# Designing a Minibinder Against a SnoaL-like Domain Protein

The target is a SnoaL-like domain-containing protein from Bacteroidota, and the binder is a 79-residue minibinder.

Target sequence: MNITDIATAFSNGAFAATYPYLSDQVVWIVVGEKTYAGKTAVTKQCEQVQIYFESVQTDFKTIQIITEAHKVVISGTAAFSKEGQLISFISACDIYEFNARQQLEKITSYCIPEKGI

Starting binder sequence: QPFSFYGIPYYGFAKLFLLANDFSDDAEIEKIEELDDQDDDRLAFRVYFKDSDGNRYVYDLYVDKKTGDLTGKLIDKRR

The two are predicted to dock like this:
């Protein structure tokens, strides 16, 4: 997988595919909420998020991908539904920074829930 | 506000709880707090919400990490 493929997998909740490419020193910053430092903390949080994703119907849409040097920026949306009813809708921007060995070392996530849905 | 898509998915689970317990779709989640009794087997958090009639509820919600099963305990209800 190239760096764009790794970033796309993470943004779409295919977390387990990304684990071989995580730096041991990886940091995941969910802006305004929490920071997860280290590979163990990041993978543990991915598993907790995956519990929610497996509890609902998910529809992930990529709007834009920008790849420049060692960085990938992905903007998109996530729609979560249960029994035909929209539960939540999130607009997101994720920034992925890779080291010289093409390992993911920093993830910065901006998540904006849609009001009134 | 502890709403999270990637961090801790408490908002998503709170919405599922409201749906499963026949609260109206215009019920408003006002606050979410993590509970101290987290463990390796479950998520635990407190949800504050208001229904369409103006009743305010406090529930403790628990999610089984292996099954995704969601349970709730009513803590308080106020007019």
């Amino acid at each position: 997988m190239n760096i764009t493929d790794i970033a796309t997998a993470f943004s779409n909740g295919a977390f387990a595919a990304t684990y071989p490419y995580l730096s041991d020193q990886v940091v995941w910053i969910v802006v305004g909420e929490k920071t997860y430092a280290g590979k163990t903390a990041v993978t543990k949080q991915c598993e907790q998020v995956q519990i929610y994703f497996e509890s609902v119907q998910t529809d992930f849409k990529t709007i834009q991908i920008i790849t420049e040097a060692h960085k990938v920026v992905i903007s998109g949306t996530a729609a979560f539904s249960k029994e035909g009813q929209l539960i939540s809708f999130i607009s997101a921007c994720d920034i992925y920074e890779f080291n010289a060995r093409q390992q993911l070392e920093k993830i910065t996530s901006y998540c904006i829930p849609e009001k009134g849905i | 506000q502890p709403f999270s898509f990637y961090g801790i998915p408490y908002y998503g689970f709170a919405k599922l709880f409201l749906l499963a317990n026949d609260f109206s779709d215009d019920a408003e989640i006002e606050k979410i707090e993590e509970l101290d009794d987290q463990d390796d087997d479950r998520l635990a958090f407190r949800v504050y919400f208001k229904d369409s009639d103006g009743n305010r509820y406090v529930y403790d919600l628990y999610v089984d990490k292996k099954t995704g099963d969601l349970t709730g305990k009513l803590i308080d209800k106020r007019r």

Every structure and every effect described here was computed, with the effects taken from interface scores and not from any experiment.

## The far end of helix 1 and the last strand

The starting design serves as the first current lead, and each variant is built on whichever design leads at the time. The first variant carries L19Y, in the binder's helix 1. The substitution is computed to be favorable, and this variant becomes the current lead. In the starting design, binder Leu19 touches only target Lys82. Tyr19 keeps that contact, reaches target Gln85 and Ile87 as well, and forms a hydrogen bond with target Glu83. A larger side chain that is both aromatic and polar probably suits this mixed patch better than a plain greasy one.

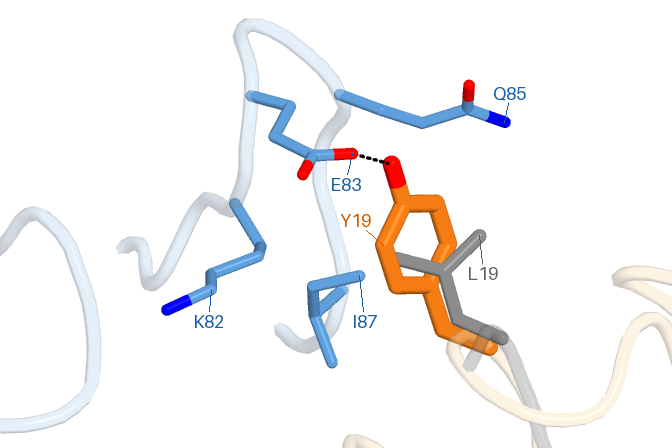
L19Y in close-up, with the old side chain in gray, the new one in orange and target residues Lys82, Glu83, Gln85 and Ile87 in blue. Here and below, any dashes link polar atoms that lie close in one sampled model; the discussion ignores those that don't recur across predictions.

The next variant has R78S, in strand 4 near the binder's C-terminus. It scores about level with the current lead, which stays in place. Neither Arg78 nor Ser78 makes a lasting contact with the target. That probably explains why exchanging a long, charged side chain for a small polar one changes so little.

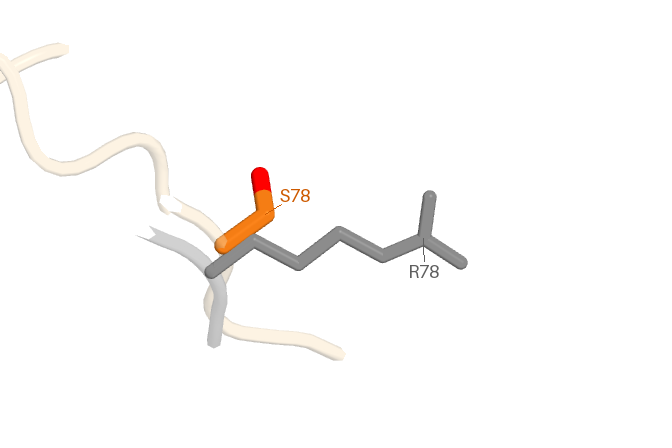
R78S in close-up, where no target residue lies near enough to be drawn.

## The middle of helix 1 and strand 2

F13V + D64K pairs a helix 1 substitution with one in strand 3. The variant scores far below the current lead and is not carried forward. In the lead, binder Phe13 lies against target Ile51 and Tyr52, while binder Asp64 only grazes Ile51. The variant has no dependable predicted binding mode, so its new contacts can't be read. Valine is smaller than phenylalanine and has no aromatic ring, which may leave Ile51 and Tyr52 poorly covered, but the pair doesn't show how much each substitution contributes.

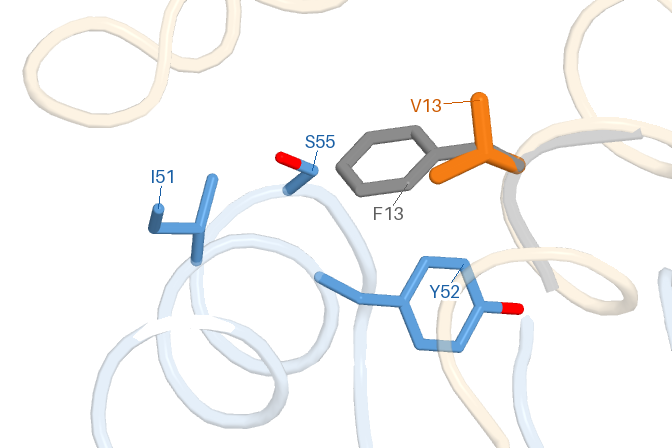
F13V laid onto the earlier design's pose, beside target residues Ile51, Tyr52 and Ser55.

F13A + E34Q + L43I changes helix 1 again, along with strands 1 and 2. It too brings a large predicted loss, and the lead is unchanged. Before the change, Phe13 covers target Ile51 and Tyr52, binder Glu34 forms a salt bridge with target Lys34, and binder Leu43 rests on target Gln48. Afterwards the model gives no reliable placement. Alanine removes most of the bulk at position 13 and glutamine gives up the charge at position 34, so either could plausibly hurt; the three substitutions can't be told apart.

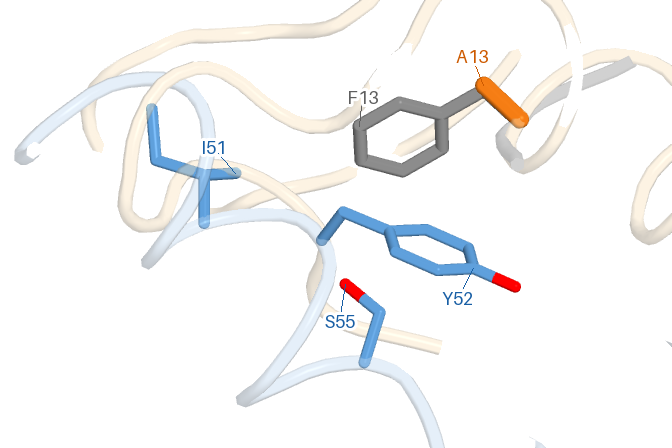
F13A laid onto the earlier design's pose, with target residues Ile51, Tyr52 and Ser55.

L16V + K65Y joins another helix 1 position to one in a loop. The variant is computed to be strongly unfavorable, so the current lead holds. Binder Leu16 sits against target Val56 and Lys82, and binder Lys65 against target Ile51. With both changed, the predicted pose is too uncertain to interpret. Valine is greasy like leucine but shorter, so it may not fill the same space. The loss of the positive charge at position 65 is an equally open explanation.

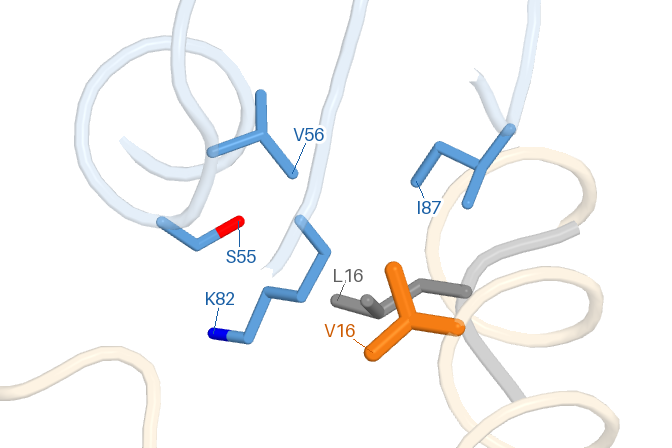
L16V in close-up, with target residues Ser55, Val56, Lys82 and Ile87.

L43V, in strand 2, is tested alone. It scores below the current lead and is set aside. Leu43 and Val43 both touch target Gln48, so the contacts don't fully account for the predicted loss. The smaller valine may simply cover less of that glutamine.

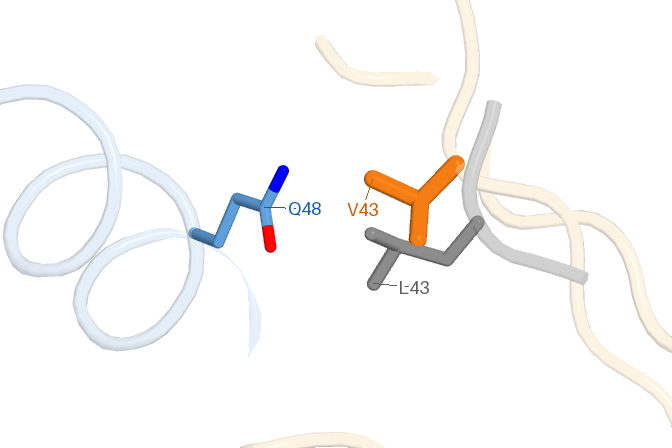
L43V in close-up, beside target residue Gln48.

L16I + K65R returns to the same helix and loop positions with closer relatives of the original residues. The result is another large predicted loss, and the lead remains as it was. Leu16 had been in contact with target Val56 and Lys82, and Lys65 with target Ile51; no trustworthy arrangement replaces them. Isoleucine matches leucine in size but branches nearer the backbone, so shape may matter at position 16 as well as bulk. Arginine keeps the positive charge at position 65, yet its share of the loss is unknown.

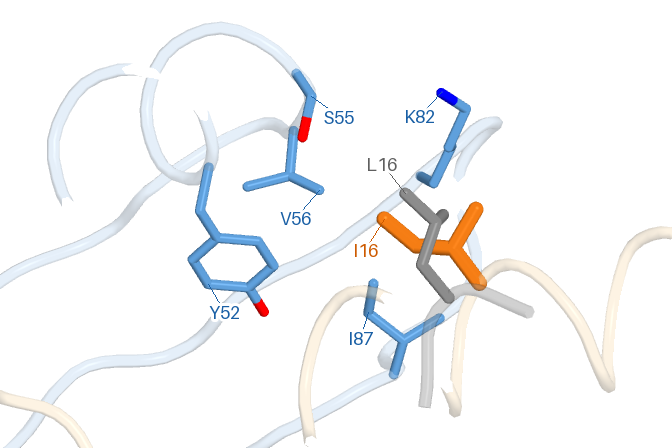
L16I in close-up, with target residues Tyr52, Ser55, Val56, Lys82 and Ile87.

## The N-terminal loop and the start of helix 1

Y6D is a single substitution in the loop that leads into helix 1. It scores far below the current lead and is dropped. In the lead, binder Tyr6 makes a hydrogen bond through its backbone to target Glu33 and also lies against Glu33 and Cys111. The variant loses any dependable predicted pose. Aspartate is small and negatively charged, so it gives up the aromatic surface and probably meets repulsion from Glu33.

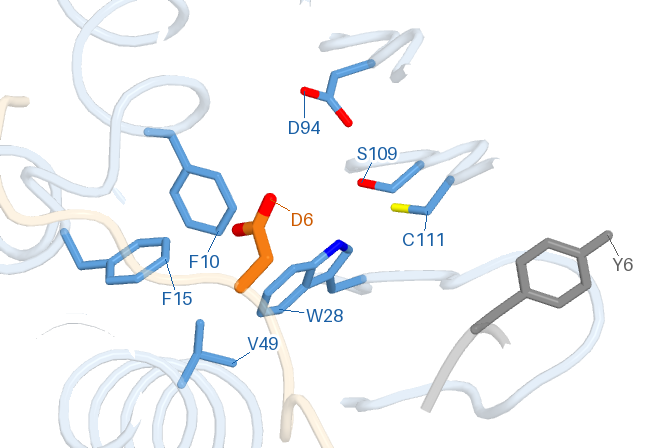
Y6D laid onto the earlier design's pose, with target residues Phe10, Phe15, Trp28, Val49, Asp94, Ser109 and Cys111.

P9Q + K15R changes the first turn of helix 1 and a position further along it. The pair is computed to be favorable, and the variant becomes the current lead. Binder Pro9 had touched target Gln48 and Val49. Gln9 keeps both contacts and adds hydrogen bonds with target Gln45 and Gln48. Arg15 touches target Ile87 and Ser88, just as Lys15 did, while the unchanged binder Ile8 gains target Phe53 and Phe80. A polar side chain probably suits a surface lined with glutamines, though the two substitutions were not separated.

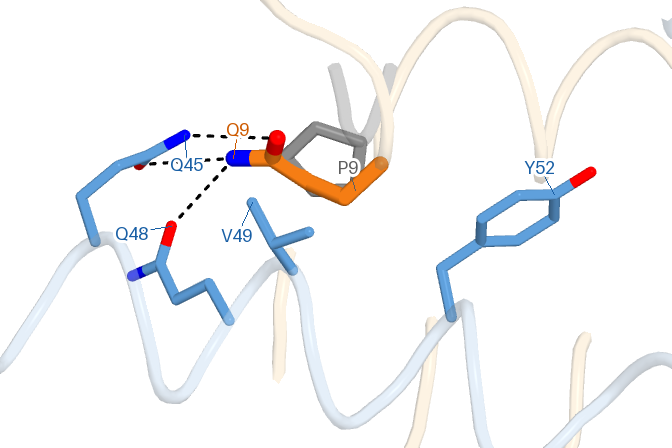
P9Q in close-up, with target residues Gln45, Gln48, Val49 and Tyr52.

Y6M + D25E + K65R spreads its changes over three loop positions. It scores below the current lead, which stays. Met6 makes a backbone hydrogen bond to target Glu33, where Tyr6 had only brushed against that residue. Glu25 grazes target Gln85 instead of Lys115, and Arg65 exchanges its contact with target Ile51 for contact and a hydrogen bond with Gln48. Meanwhile, binder Gln9 loses its own hydrogen bond to Gln48 and binder Leu43 loses its contact there. Polar contacts may therefore have been moved around more than added, but no single substitution can be blamed.

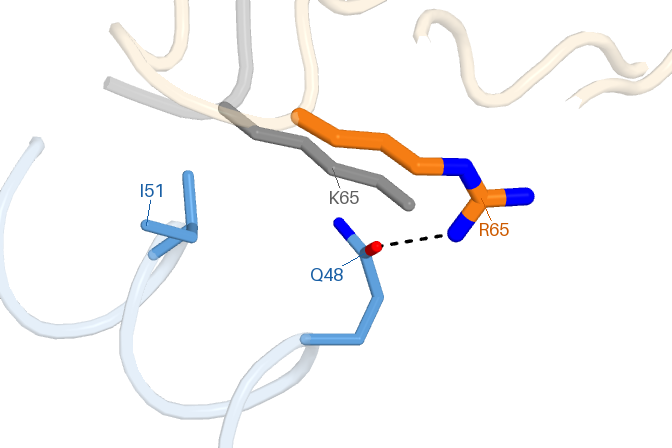
K65R in close-up, beside target residues Gln48 and Ile51.

Y19F revisits the far end of helix 1 and removes only a hydroxyl group. The variant scores about the same as the current lead, so the lead is kept. Phe19 still touches target Lys82, Gln85 and Ile87 but loses the hydrogen bond with Glu83, and binder Arg15 loses its contact with Ile87. The aromatic ring probably matters more here than the hydroxyl.

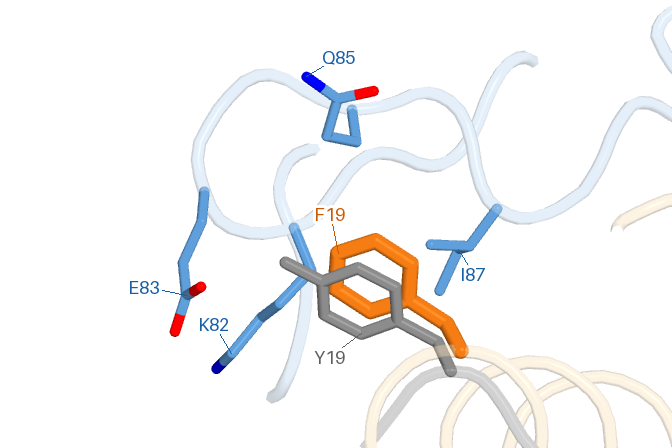
Y19F in close-up, with target residues Lys82, Glu83, Gln85 and Ile87.

F5Y + K65R combines a substitution in the N-terminal loop with one in the later loop. A predicted loss follows, and the lead is unchanged. Binder Phe5 had touched target Glu33, Cys111 and Pro113, whereas Tyr5 keeps only Pro113. Arg65 again gains a hydrogen bond with target Gln48 while Gln9 loses one. The added hydroxyl may fit poorly in the greasier part of this site, but the effect of K65R is mixed in.

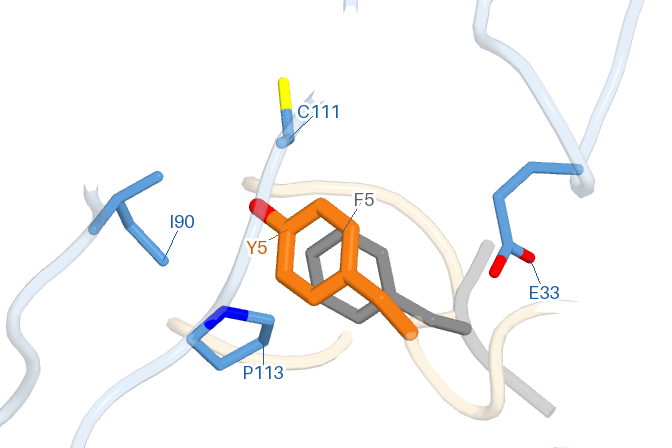
F5Y in close-up, with target residues Glu33, Ile90, Cys111 and Pro113.

## The front loop and the sheet edge

G7S + L43F + G68K touches the N-terminal loop, strand 2 and strand 4. This variant scores above the current lead and takes its place. Binder Ser7 keeps the backbone hydrogen bond to target Glu33 that Gly7 made, and adds side-chain hydrogen bonds with Glu33 and Tyr36. Phe43 stays on target Gln48 and extends to Ile51. Lys68, where Gly68 had barely come near the target, now touches Ile51 and forms a salt bridge with Glu54. There are costs too: Gln9 loses its hydrogen bond with Gln48, and binder Glu34 loses its salt bridge with target Lys34. New polar, aromatic and charged contacts plausibly outweigh these, though their shares are unknown.

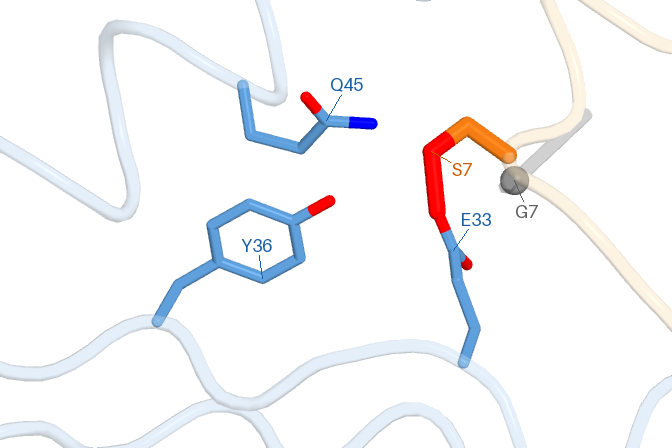
G7S in close-up, with target residues Glu33, Tyr36 and Gln45.

D25L + D37E alters two loop positions. The pair is computed to be favorable, and the variant becomes the current lead. Binder Asp25 had made a backbone hydrogen bond to target Lys115; Leu25 gives that up and lies against target Gln85 and Ile87. Position 37 has no lasting target contact before or after. Binder Arg15 now makes a hydrogen bond to the backbone of Ile87 in place of its earlier contact with that residue. A greasy side chain beside Ile87 is a likely source of the gain, but D25L was not tried alone.

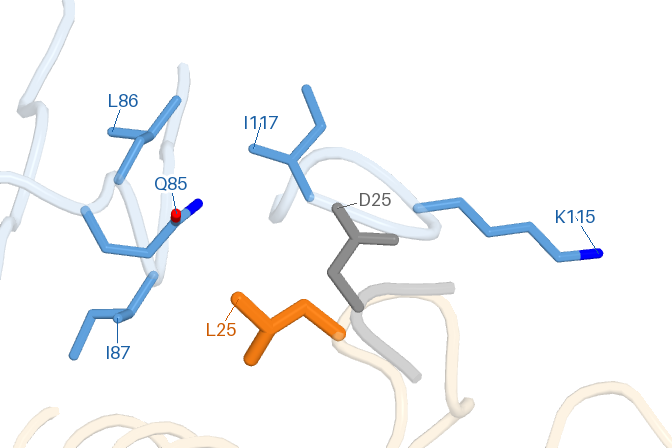
D25L in close-up, with target residues Gln85, Leu86, Ile87, Lys115 and Ile117.

## The front loop and helix 1 together

F5V + L16F + Y19L reshapes the loop and two helix 1 positions at once. It scores below the current lead and is not adopted. Phe16 holds on to target Lys82 and Ile87 but loses Tyr52 and Val56. Leu19 keeps only Gln85, without Tyr19's contacts to Lys82 and Ile87 or its hydrogen bond with Glu83. Val5 now rests on target Val31 and Gly32, and binder Ile8 gains Phe53, Phe80 and Ile90. The lost helix contacts probably outweigh those gains, though the blame can't be divided.

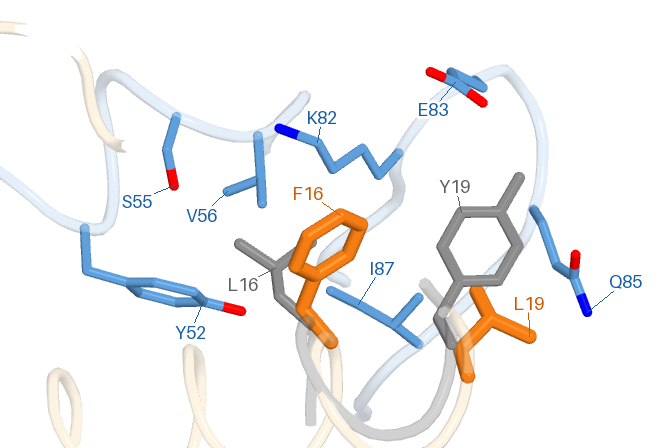
L16F and Y19L in close-up, with target residues Tyr52, Ser55, Val56, Lys82, Glu83, Gln85 and Ile87.

F5N + Q9L makes one loop position polar and one helix position greasy. It scores on a par with the current lead, so the lead stands. Asn5 merely skims target Gly32, much as Phe5 had skimmed Gly32 and Glu33. Leu9 loses the hydrogen bond with target Gln45 and the contact with Val49, keeps Gln48 and picks up Tyr52. Nearby, Ile8 gains a backbone hydrogen bond to Glu33, while Ser7 loses its own backbone bond there and its hydrogen bond with Tyr36. Gains and losses seem to cancel.

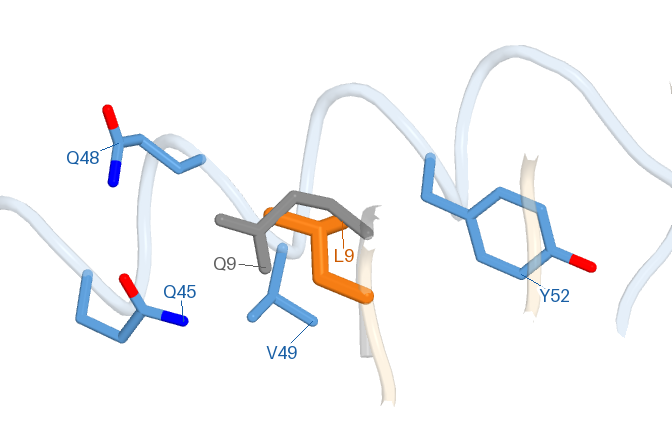
Q9L in close-up, with target residues Gln45, Gln48, Val49 and Tyr52.

Q9W + F13K places a large aromatic residue at the start of helix 1 and a charged one further along. The variant brings a large predicted loss, and the lead is kept. Gln9 had hydrogen-bonded with target Gln45 and touched Gln48 and Val49, while Phe13 had covered Ile51, Tyr52 and Ser55. No dependable pose shows what replaces these contacts. A positive charge where an aromatic ring had been is a plausible cause, but tryptophan's bulk may contribute.

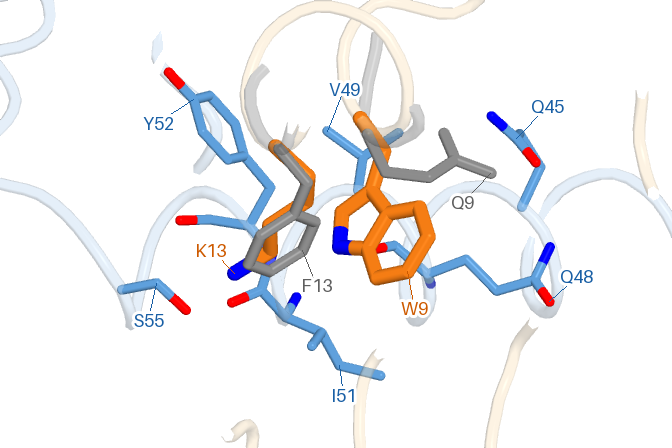
Q9W and F13K laid onto the earlier design's pose, with target residues Gln45, Gln48, Val49, Ile51, Tyr52 and Ser55.

The best design overall is therefore the D25L + D37E variant, which also carries L19Y, P9Q, K15R, G7S, L43F and G68K. It scores far above the starting design.

Final binder sequence: QPFSFYSIQYYGFARLFLYANDFSLDAEIEKIEELDEQDDDRFAFRVYFKDSDGNRYVYDLYVDKKTKDLTGKLIDKRR

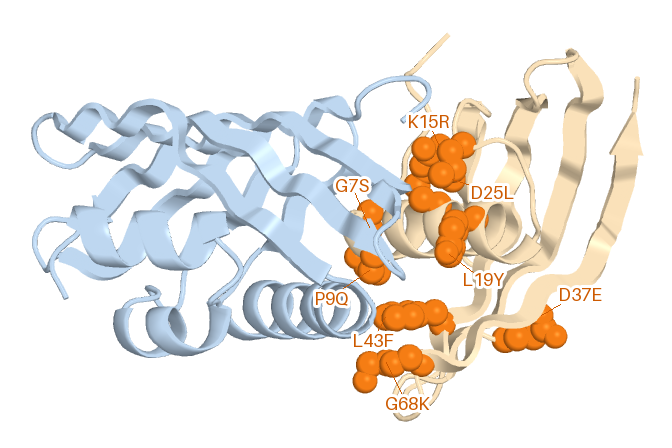
The whole final complex, with the target in pale blue, the binder in pale orange and the side chains that differ from the start as orange spheres.

## What this target wants from a binder

The predictions favor a helix that lays greasy and aromatic side chains along the target, with polar and charged groups around it. Position 13 appears to need phenylalanine against target Ile51 and Tyr52: valine, alanine and lysine all came with large predicted losses, though always beside other changes. Position 16 favors leucine. Valine, isoleucine and phenylalanine each appeared in losing combinations, so both size and shape seem to matter.

Position 19 favors an aromatic residue over target Lys82, Gln85 and Ile87. Tyrosine improved on leucine by itself, and phenylalanine did about as well as tyrosine. At position 9, glutamine suits target Gln45 and Gln48, but leucine was tolerated in combination, so a hydrogen bond there looks helpful rather than essential.

In the front loop, tyrosine at position 6 is worth keeping, and a negative charge near target Glu33 is best avoided. Serine at position 7 can add hydrogen bonds with Glu33 and Tyr36. Position 5 remains unsettled.

Around the edge, position 43 favors a side chain larger than valine, with phenylalanine promising against Gln48 and Ile51. Lysine at position 68 can pair with target Glu54, and leucine at position 25 can cover Ile87; both came with improvements shared with other substitutions. Lysine at position 65 is the safer choice, since arginine and tyrosine appeared only in losing combinations, but neither was tested alone. Positions without target contact, such as 78, offer little to gain.